Biochemist: The target is a FixJ family two-component response regulator from Burkholderiaceae: MVWFTLVVDDDAAVRTAIAGLLNSLGWDVRLFASGSEVLRSNIISDAACLITDVRMPDVTGVELHDRIVRQGNAVPTIFITAFPTPDLRATLKKDGVVAIFEKPVDANELADCIDQILGKP

The starting antibody Fv, numbered sequentially along each chain, is: VH: QITLKESGPTLVKPTQTLTLTCTFSGFSLATLSGIVSWIRQPPGKALEWLASILPLNYKTNNPSLKSRLTVTKDTSKNQVVLTMTNMDPVDTATYYCARAGNPRYDRWVFDIWGQGTLVTVSS VL: DIQMTQSPSSLSTSVGDRVTITCRASQDIRSKLAWYQQKPGKAPKLLIYAASNLQSGVASRFSGSGSGTDFTFTISSLQPEDVATYFCQQARLVPLTFGQGTKLEIK

Co-folded model of the target and the binder:
């Protein structure tokens, strides 16, 4: 089985941009428009890394991460957000959260983060 | 050649805190996506996973041991340190550190193990 | 937590015999299973990963199969150096859990 990255964002333009970057680095990518789709998908245990928006309808990125952890899925998680407040950073200071990026995401910074977590594909 | 070696006390009294150090060579926690884990084996019993630490200080612990476990790393010394509080005779075991060998396919499969260190907890 | 149950707990057989050990997971682990060999006083040695993939440097008489909840480990022709305890490990969900082991001896 090939390890892949998960990208979850309700904004299709953001999903496509991040997927393009990760594909250019040699990673397989699975895209989801919602946290609910991810939870139903049964593929989380195979993911090398989760990249998720914070604010999404129904299941937020934070709720998604918390449910994944309760399931026993130890997947490194990167949050992306348009609104990186100090309160949000405090909320996300927990095991399994590797980074928080402000939108628009800097391609070099995200690539460096992925390389540190996963190395080269 | 990648190697791991556990070091620390072999005898601990009940209620004391155990500190074990895993020293490794041939890879770096700062530049590789490898996972270093602590695993113990009570005499004659199954292995029990304790905790893992990944790059960028991602940590995950066995919930059955609650907050007794702390795992830290020092990339400058190529060391990972396990701290386990409130030791009890049931914690007597051989303690291993181990590395995940293929992070692309098998994040939780350990191809390189330290030699192990027996820690006895008794009065 | 996912419980791993091995069978048999011990086995005594002859050099050249085929050895079969089974491992059952309490819930679906897909193919996320590893097999280890452990000799007395030694650290475990990885033999099989992802249920069926032979680790580099491991003799070809060792093999694994299965998916889901039921897995099998096989030694095609037992050799004297294969005397050890063998155990499985699920690698799908934290906490990672191990089978209790199968002690293999030669008659």
């Amino acid at each position: 089985m090939v390890w892949f990255t998960l990208v979850v964002d309700d904004d299709a333009a953001v999903r496509t941009a991040i997927a393009g970057l990760l594909n250019s680095l040699g990673w397989d990518v699975r895209l989801f428009a919602s946290g609910s789709e991810v939870l139903r998908s049964n593929i989380i245990s195979d993911a090398a890394c989760l990249i998720t928006d914070v604010r999404m309808p129904d299941v937020t990125g934070v709720e998604l991460h918390d449910r994944i952890v309760r399931q026993g899925n130890a997947v490194p998680t990167i949050f992306i957000t348009a609104f990186p407040t100090p309160d949000l950073r405090a909320t996300l200071k927990k095991d399994g959260v590797v980074a928080i990026f402000e939108k628009p995401v800097d391609a070099n910074e995200l690539a460096d983060c992925i390389d540190q977590i996963l190395g080269k594909p | 050649q990648i190697t791991l070696k556990e070091s620390g006390p072999t005898l601990v009294k009940p209620t004391q805190t155990l500190t074990l150090t895993c020293t490794f060579s041939g890879f770096s926690l700062a530049t590789l996506s490898g996972i270093v884990s602590w695993i113990r084996q009570p005499p004659g019993k199954a292995l029990e996973w304790l905790a893992s630490i990944l790059p960028l200080n991602y940590k995950t612990n066995n919930p059955s041991l609650k907050s007794r476990l702390t795992v830290t790393k020092d990339t400058s010394k190529n060391q990972v340190v396990l701290t386990m509080t409130n030791m009890d005779p049931v914690d007597t075991a051989t303690y291993y550190c181990a590395r995940a060998g293929n992070p692309r396919y098998d994040r939780w499969v350990f191809d390189i193990w330290g030699q192990g260190t027996l820690v006895t907890v008794s009065s | 937590d996912i419980q791993m149950t091995q069978s048999p707990s011990s086995l005594s057989t002859s050099v050249g015999d085929r050895v079969t050990i089974t491992c059952r997971a309490s819930q679906d682990i897909r193919s996320k299973l590893a097999w280890y060999q452990q000799k007395p006083g030694k650290a475990p040695k990885l033999l099989i990963y992802a249920a069926s993939n032979l680790q580099s440097g491991v003799a070809s008489r060792f093999s694994g199969s299965g998916s889901g909840t039921d897995f099998t480990f096989t030694i095609s022709s037992l050799q004297p150096e294969d005397v050890a305890t063998y155990f499985c490990q699920q690698a799908r969900l934290v906490p990672l859990t191990f089978g209790q082991g199968t002690k293999l001896e030669i008659k």

Structural biologist: All structures here are modelled, so every effect on binding is a prediction rather than a measurement.

Biochemist: The first step pairs heavy-chain Y58M in CDR-H2 with light-chain R30N in CDR-L1. The tyrosine lies against target A74, V75, P76, D95 and G96, hydrogen-bonding to V75's backbone. The arginine bonds to target N42's backbone and salt-bridges D46. Which direction does binding move?

Structural biologist: Downward, in the prediction. The variant cannot be placed reliably, so its contacts are unknown. Losing the ring or the charge could be responsible.

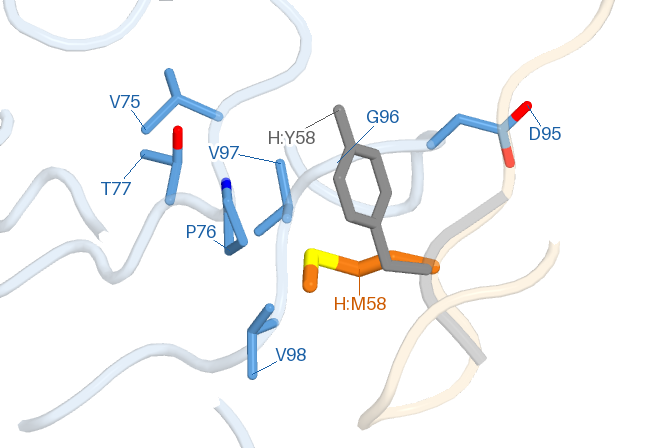
Heavy-chain Y58M is overlaid on the earlier pose, with the old side chain gray, the new one orange and target residues, including V75, P76 and D95, blue. Dashes in these pictures mark polar contacts in a single prediction; the text goes by what most predictions agree on, which may be fewer bonds.

Biochemist: In CDR-H3, heavy-chain P103 rests on target W3, and heavy-chain W108 on target A74. Is binding lost with P103F plus W108I?

Structural biologist: Yes, predicted binding declines sharply, and no dependable arrangement emerges. Phenylalanine may reshape the loop, or isoleucine may leave a gap; the pair doesn't separate these.

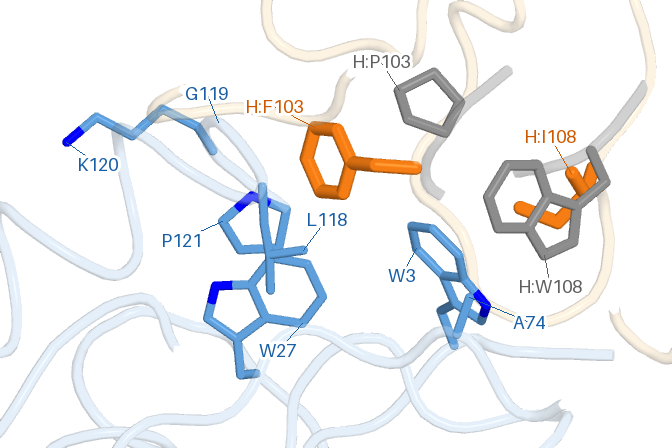
Heavy-chain P103F and W108I are overlaid on the earlier pose near target W3, W27 and A74.

Biochemist: Light-chain K32 in CDR-L1 salt-bridges target D46. If K32Y were the only difference, would binding remain the same?

Structural biologist: No, it is predicted to increase, and K32Y enters the working design. Tyrosine hydrogen-bonds to target D46 and leans on M1, while heavy-chain R104 gains contact with target W27. The ring probably helps by adding packing while retaining a polar link.

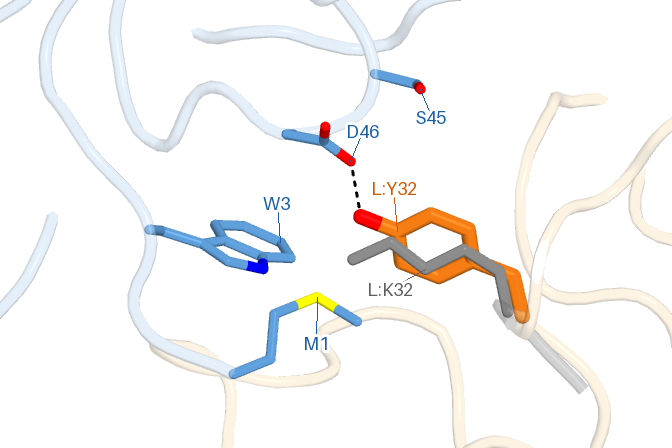
Light-chain K32Y is shown with target M1, W3, S45 and D46.

Biochemist: Light-chain L93 in CDR-L3 sits against target G72 and N73. Which way does binding move with L93S?

Structural biologist: Steeply downward, as modelled, with no trustworthy placement. Serine is probably too small and polar to cover that target loop as leucine does.

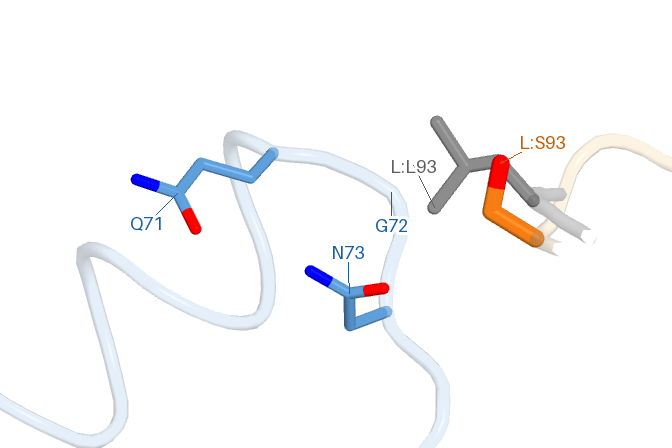
Light-chain L93S is shown with target Q71, G72 and N73.

Biochemist: Heavy-chain P103 now only grazes target W3. Is binding lost with P103D?

Structural biologist: Yes, computed binding falls greatly, and the complex is uncertain. So slight a contact doesn't explain that. A negative charge may be unwelcome here, perhaps compounded by losing proline's rigidity.

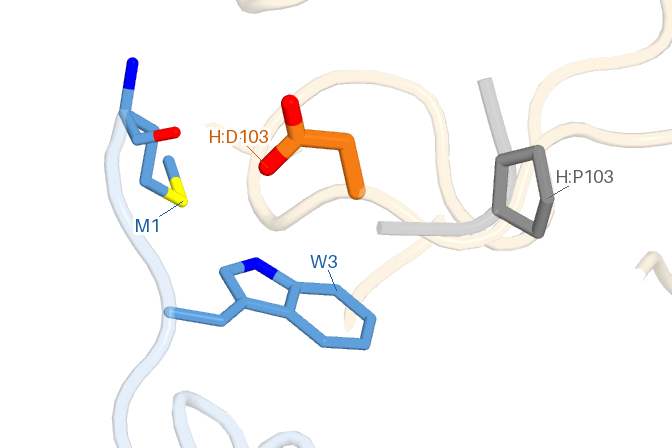
Heavy-chain P103D is overlaid on the earlier pose near target M1 and W3.

Biochemist: Heavy-chain L54 in CDR-H2 brushes target A74. Heavy-chain R107 in CDR-H3 lies on target W3 and hydrogen-bonds to the backbones of A47, A48 and A74. With L54Y and R107N, would binding remain the same?

Structural biologist: No, a large decrease is predicted, without a settled pose. Asparagine probably cannot reach the backbone carbonyls available to arginine, though crowding by tyrosine could also contribute.

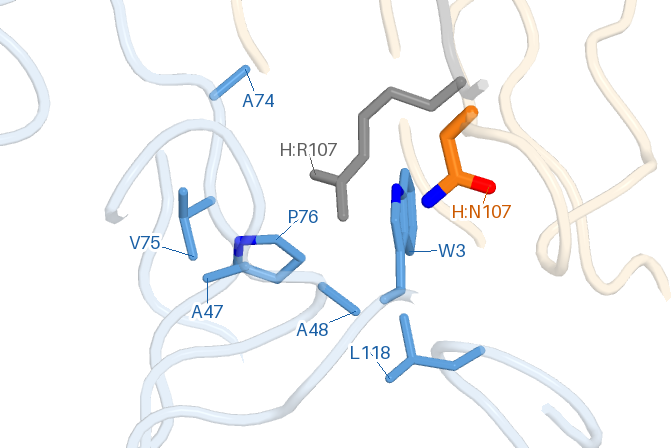
Heavy-chain R107N is shown with target W3, A47, A48 and A74.

Biochemist: Heavy-chain V36 in CDR-H1 has no consistent target contact. Where does binding move with V36A?

Structural biologist: Nowhere; the prediction stays about flat. Alanine makes no lasting contact either, which may be why trimming matters little. The working design keeps valine at this step.

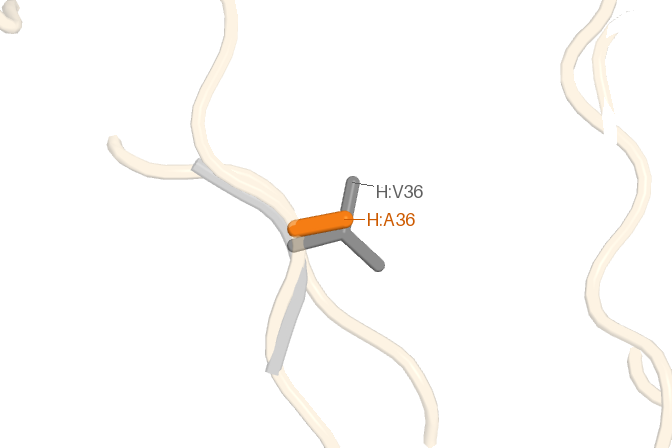
Heavy-chain V36A is shown with no target residue close enough to draw.

Biochemist: Light-chain R92 in CDR-L3 touches target S45 and hydrogen-bonds to it. Is binding lost with R92K?

Structural biologist: No, it's roughly preserved in the model. Lysine keeps the packing without the hydrogen bond, and light-chain Y32 gains contact with target S45, possibly compensating. Arginine stays in the working design.

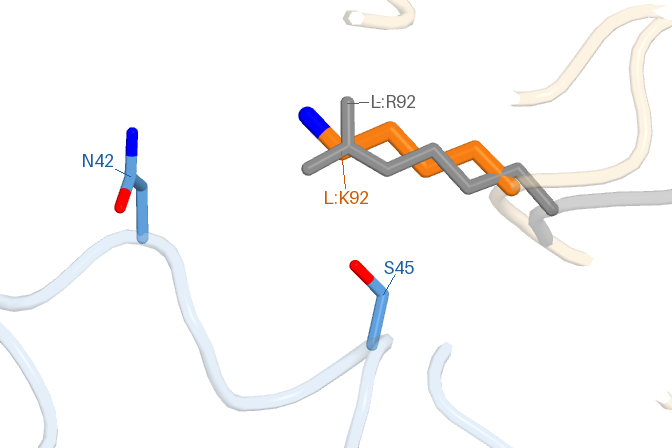
Light-chain R92K is shown with target N42 and S45.

Biochemist: Next come heavy-chain P103Y and light-chain R30N. The proline skims target W3; the arginine holds target N42's backbone and D46. Would binding remain the same?

Structural biologist: No, it is expected to drop sharply, and the new contacts can't be assigned. Both variants containing light-chain R30N fare worse, suggesting the salt bridge matters, but neither isolates it. The bulky tyrosine could also interfere.

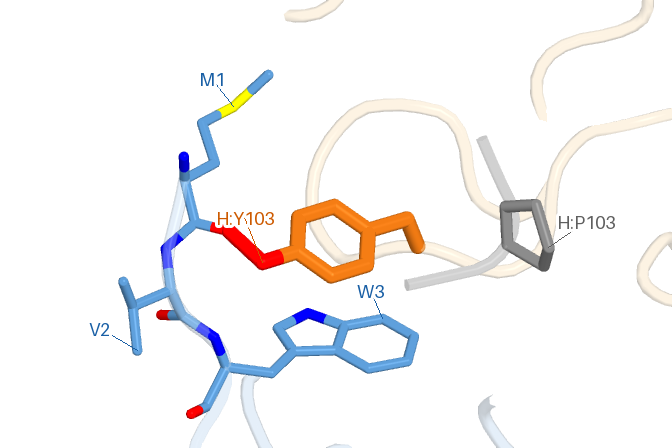
Heavy-chain P103Y is shown with target M1, V2 and W3.

Biochemist: Heavy-chain Y58 covers target A74, V75, P76, D95 and G96. Which direction does binding move with Y58E?

Structural biologist: Far downward, by prediction, with no reliable geometry. Glutamate removes a broad ring from a largely nonpolar patch and would put negative charge near target D95. Both probably hurt.

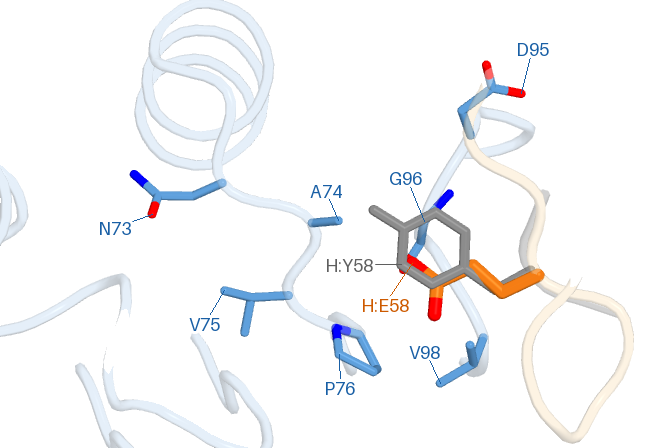
Heavy-chain Y58E is shown with target A74, V75, P76, D95 and G96.

Biochemist: Heavy-chain P103 and D106, both in CDR-H3, each touch target W3 lightly. Is binding lost with P103N plus D106R?

Structural biologist: No, predicted binding is gained, and both join the working design. The asparagine still grazes target W3, while the arginine finds no steady partner. Heavy-chain Y58 gains a hydrogen bond to target A74's backbone, heavy-chain R104 shifts from target W27 to W3, and heavy-chain Y105 loses its packing against target M1 and V2. The benefit seems indirect, perhaps through loop shape or charge, and neither substitution can take sole credit.

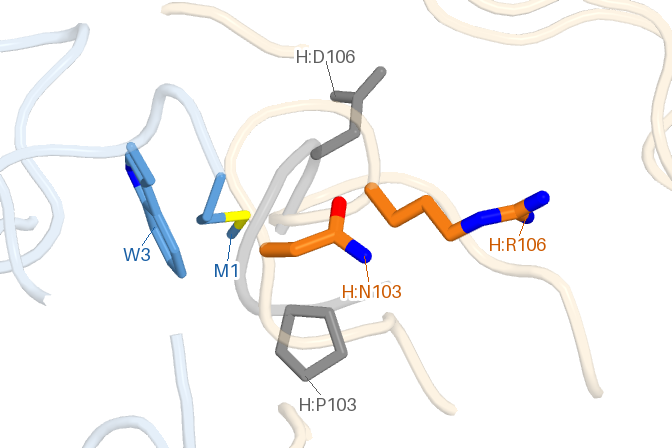
Heavy-chain P103N and D106R are shown with target M1 and W3.

Biochemist: Heavy-chain V36A returns alongside heavy-chain N61H in CDR-H2. Neither old residue consistently contacts the target. Would binding remain the same?

Structural biologist: No, it is computed to increase, and both are kept. Histidine packs against target D95 and hydrogen-bonds to it, including through backbone, while alanine remains uninvolved. Heavy-chain P55 and L56 gain contacts with target Q116 and C113, respectively, and heavy-chain K59 forms a backbone-to-backbone hydrogen bond with target G96. Since V36A alone is neutral in the earlier design, histidine is the likelier cause.

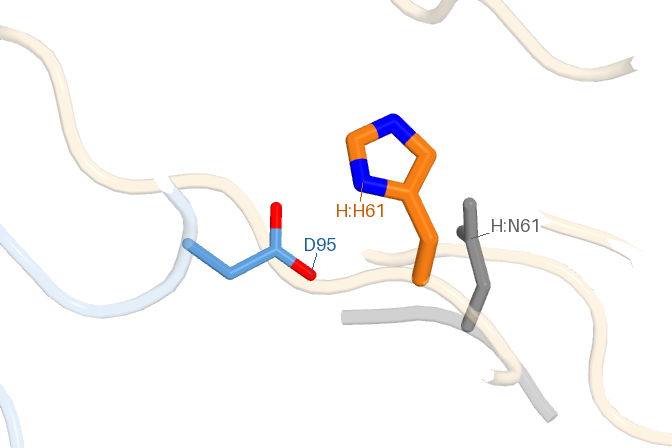
Heavy-chain N61H is shown with target D95.

Biochemist: Light-chain V94 in CDR-L3 nestles against target G72 and A74, sharing a backbone hydrogen bond with G72. Which way does binding move with V94S?

Structural biologist: Sharply downward, in the model. Serine keeps both interactions with target G72 but loses A74, and heavy-chain H61 stops packing against target D95. Valine's nonpolar branches apparently supply something the backbone bond alone cannot.

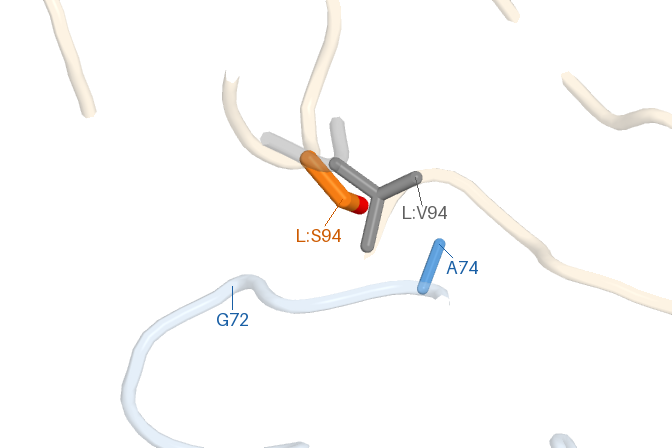
Light-chain V94S is shown with target G72 and A74.

Biochemist: In CDR-H3, heavy-chain N102 hydrogen-bonds to target I117's backbone, and heavy-chain Y105 just reaches target M1. Is binding lost with N102I plus Y105F?

Structural biologist: Yes, predicted binding declines. Isoleucine rests on target L118, phenylalanine has no stable contact, and heavy-chain P55 loses target Q116. The new packing may not repay the lost hydrogen bond, although removing tyrosine's hydroxyl could matter too.

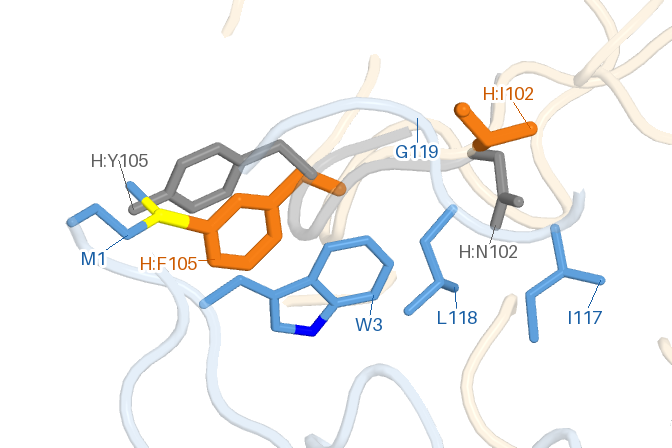
Heavy-chain N102I and Y105F are shown with target M1, I117 and L118.

Biochemist: Heavy-chain H61 engages target D95, and heavy-chain N103 brushes target W3. With H61K and N103V, would binding remain the same?

Structural biologist: No, it is predicted to decrease. Lysine makes no steady contact despite its complementary charge, while valine still brushes target W3. Heavy-chain P55, L56 and K59 lose their links to target Q116, C113 and G96, though heavy-chain R104 gains a hydrogen bond to target V2's backbone. Histidine's shape may matter more than charge, but valine could share the blame.

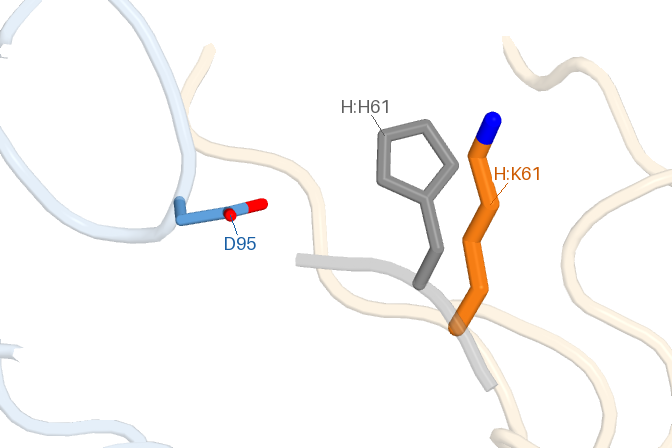
Heavy-chain H61K is shown with target D95.

Biochemist: Which design is best overall?

Structural biologist: The one carrying light-chain K32Y and heavy-chain V36A, N61H, P103N and D106R. It is predicted to bind far better than the start, with a confidently modelled interface: VH: QITLKESGPTLVKPTQTLTLTCTFSGFSLATLSGIASWIRQPPGKALEWLASILPLNYKTHNPSLKSRLTVTKDTSKNQVVLTMTNMDPVDTATYYCARAGNNRYRRWVFDIWGQGTLVTVSS VL: DIQMTQSPSSLSTSVGDRVTITCRASQDIRSYLAWYQQKPGKAPKLLIYAASNLQSGVASRFSGSGSGTDFTFTISSLQPEDVATYFCQQARLVPLTFGQGTKLEIK

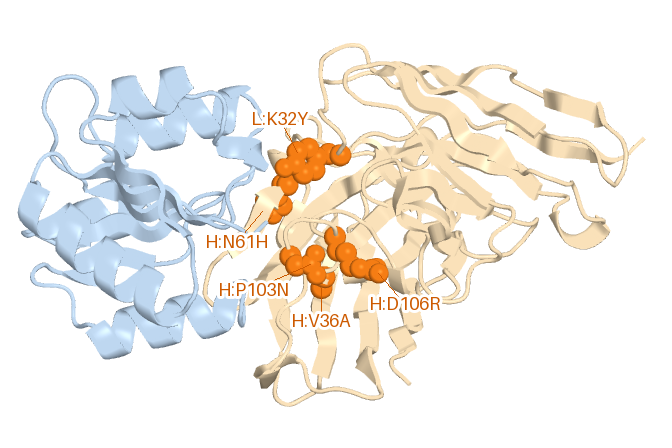
The final complex shows the target in pale blue and the binder in pale orange, with side chains that differ from the start as orange spheres.

Biochemist: What does this target want from a binder?

Structural biologist: On the heavy chain, the predictions favor an aromatic ring at 58 over target A74, P76, G96 and V98, and histidine at 61 against target D95. Heavy-chain L56, never varied, covers target V98, C113, Q116 and I117. Heavy-chain N102 and R107 supply hydrogen bonds to the target backbone, though the evidence for keeping them comes from paired substitutions. Heavy-chain N103 and R106 are favored together.

On the light chain, they favor nonpolar side chains at 93 and 94 against the target's G72 to A74 loop, with tyrosine at 32 and probably arginine at 30 engaging target D46. Light-chain 92 tolerates lysine, and heavy-chain 36 tolerates alanine.

The predictions argue against acidic residues at heavy-chain 58 or 103, serine at light-chain 93 or 94 and, less certainly, large aromatic rings at heavy-chain 103.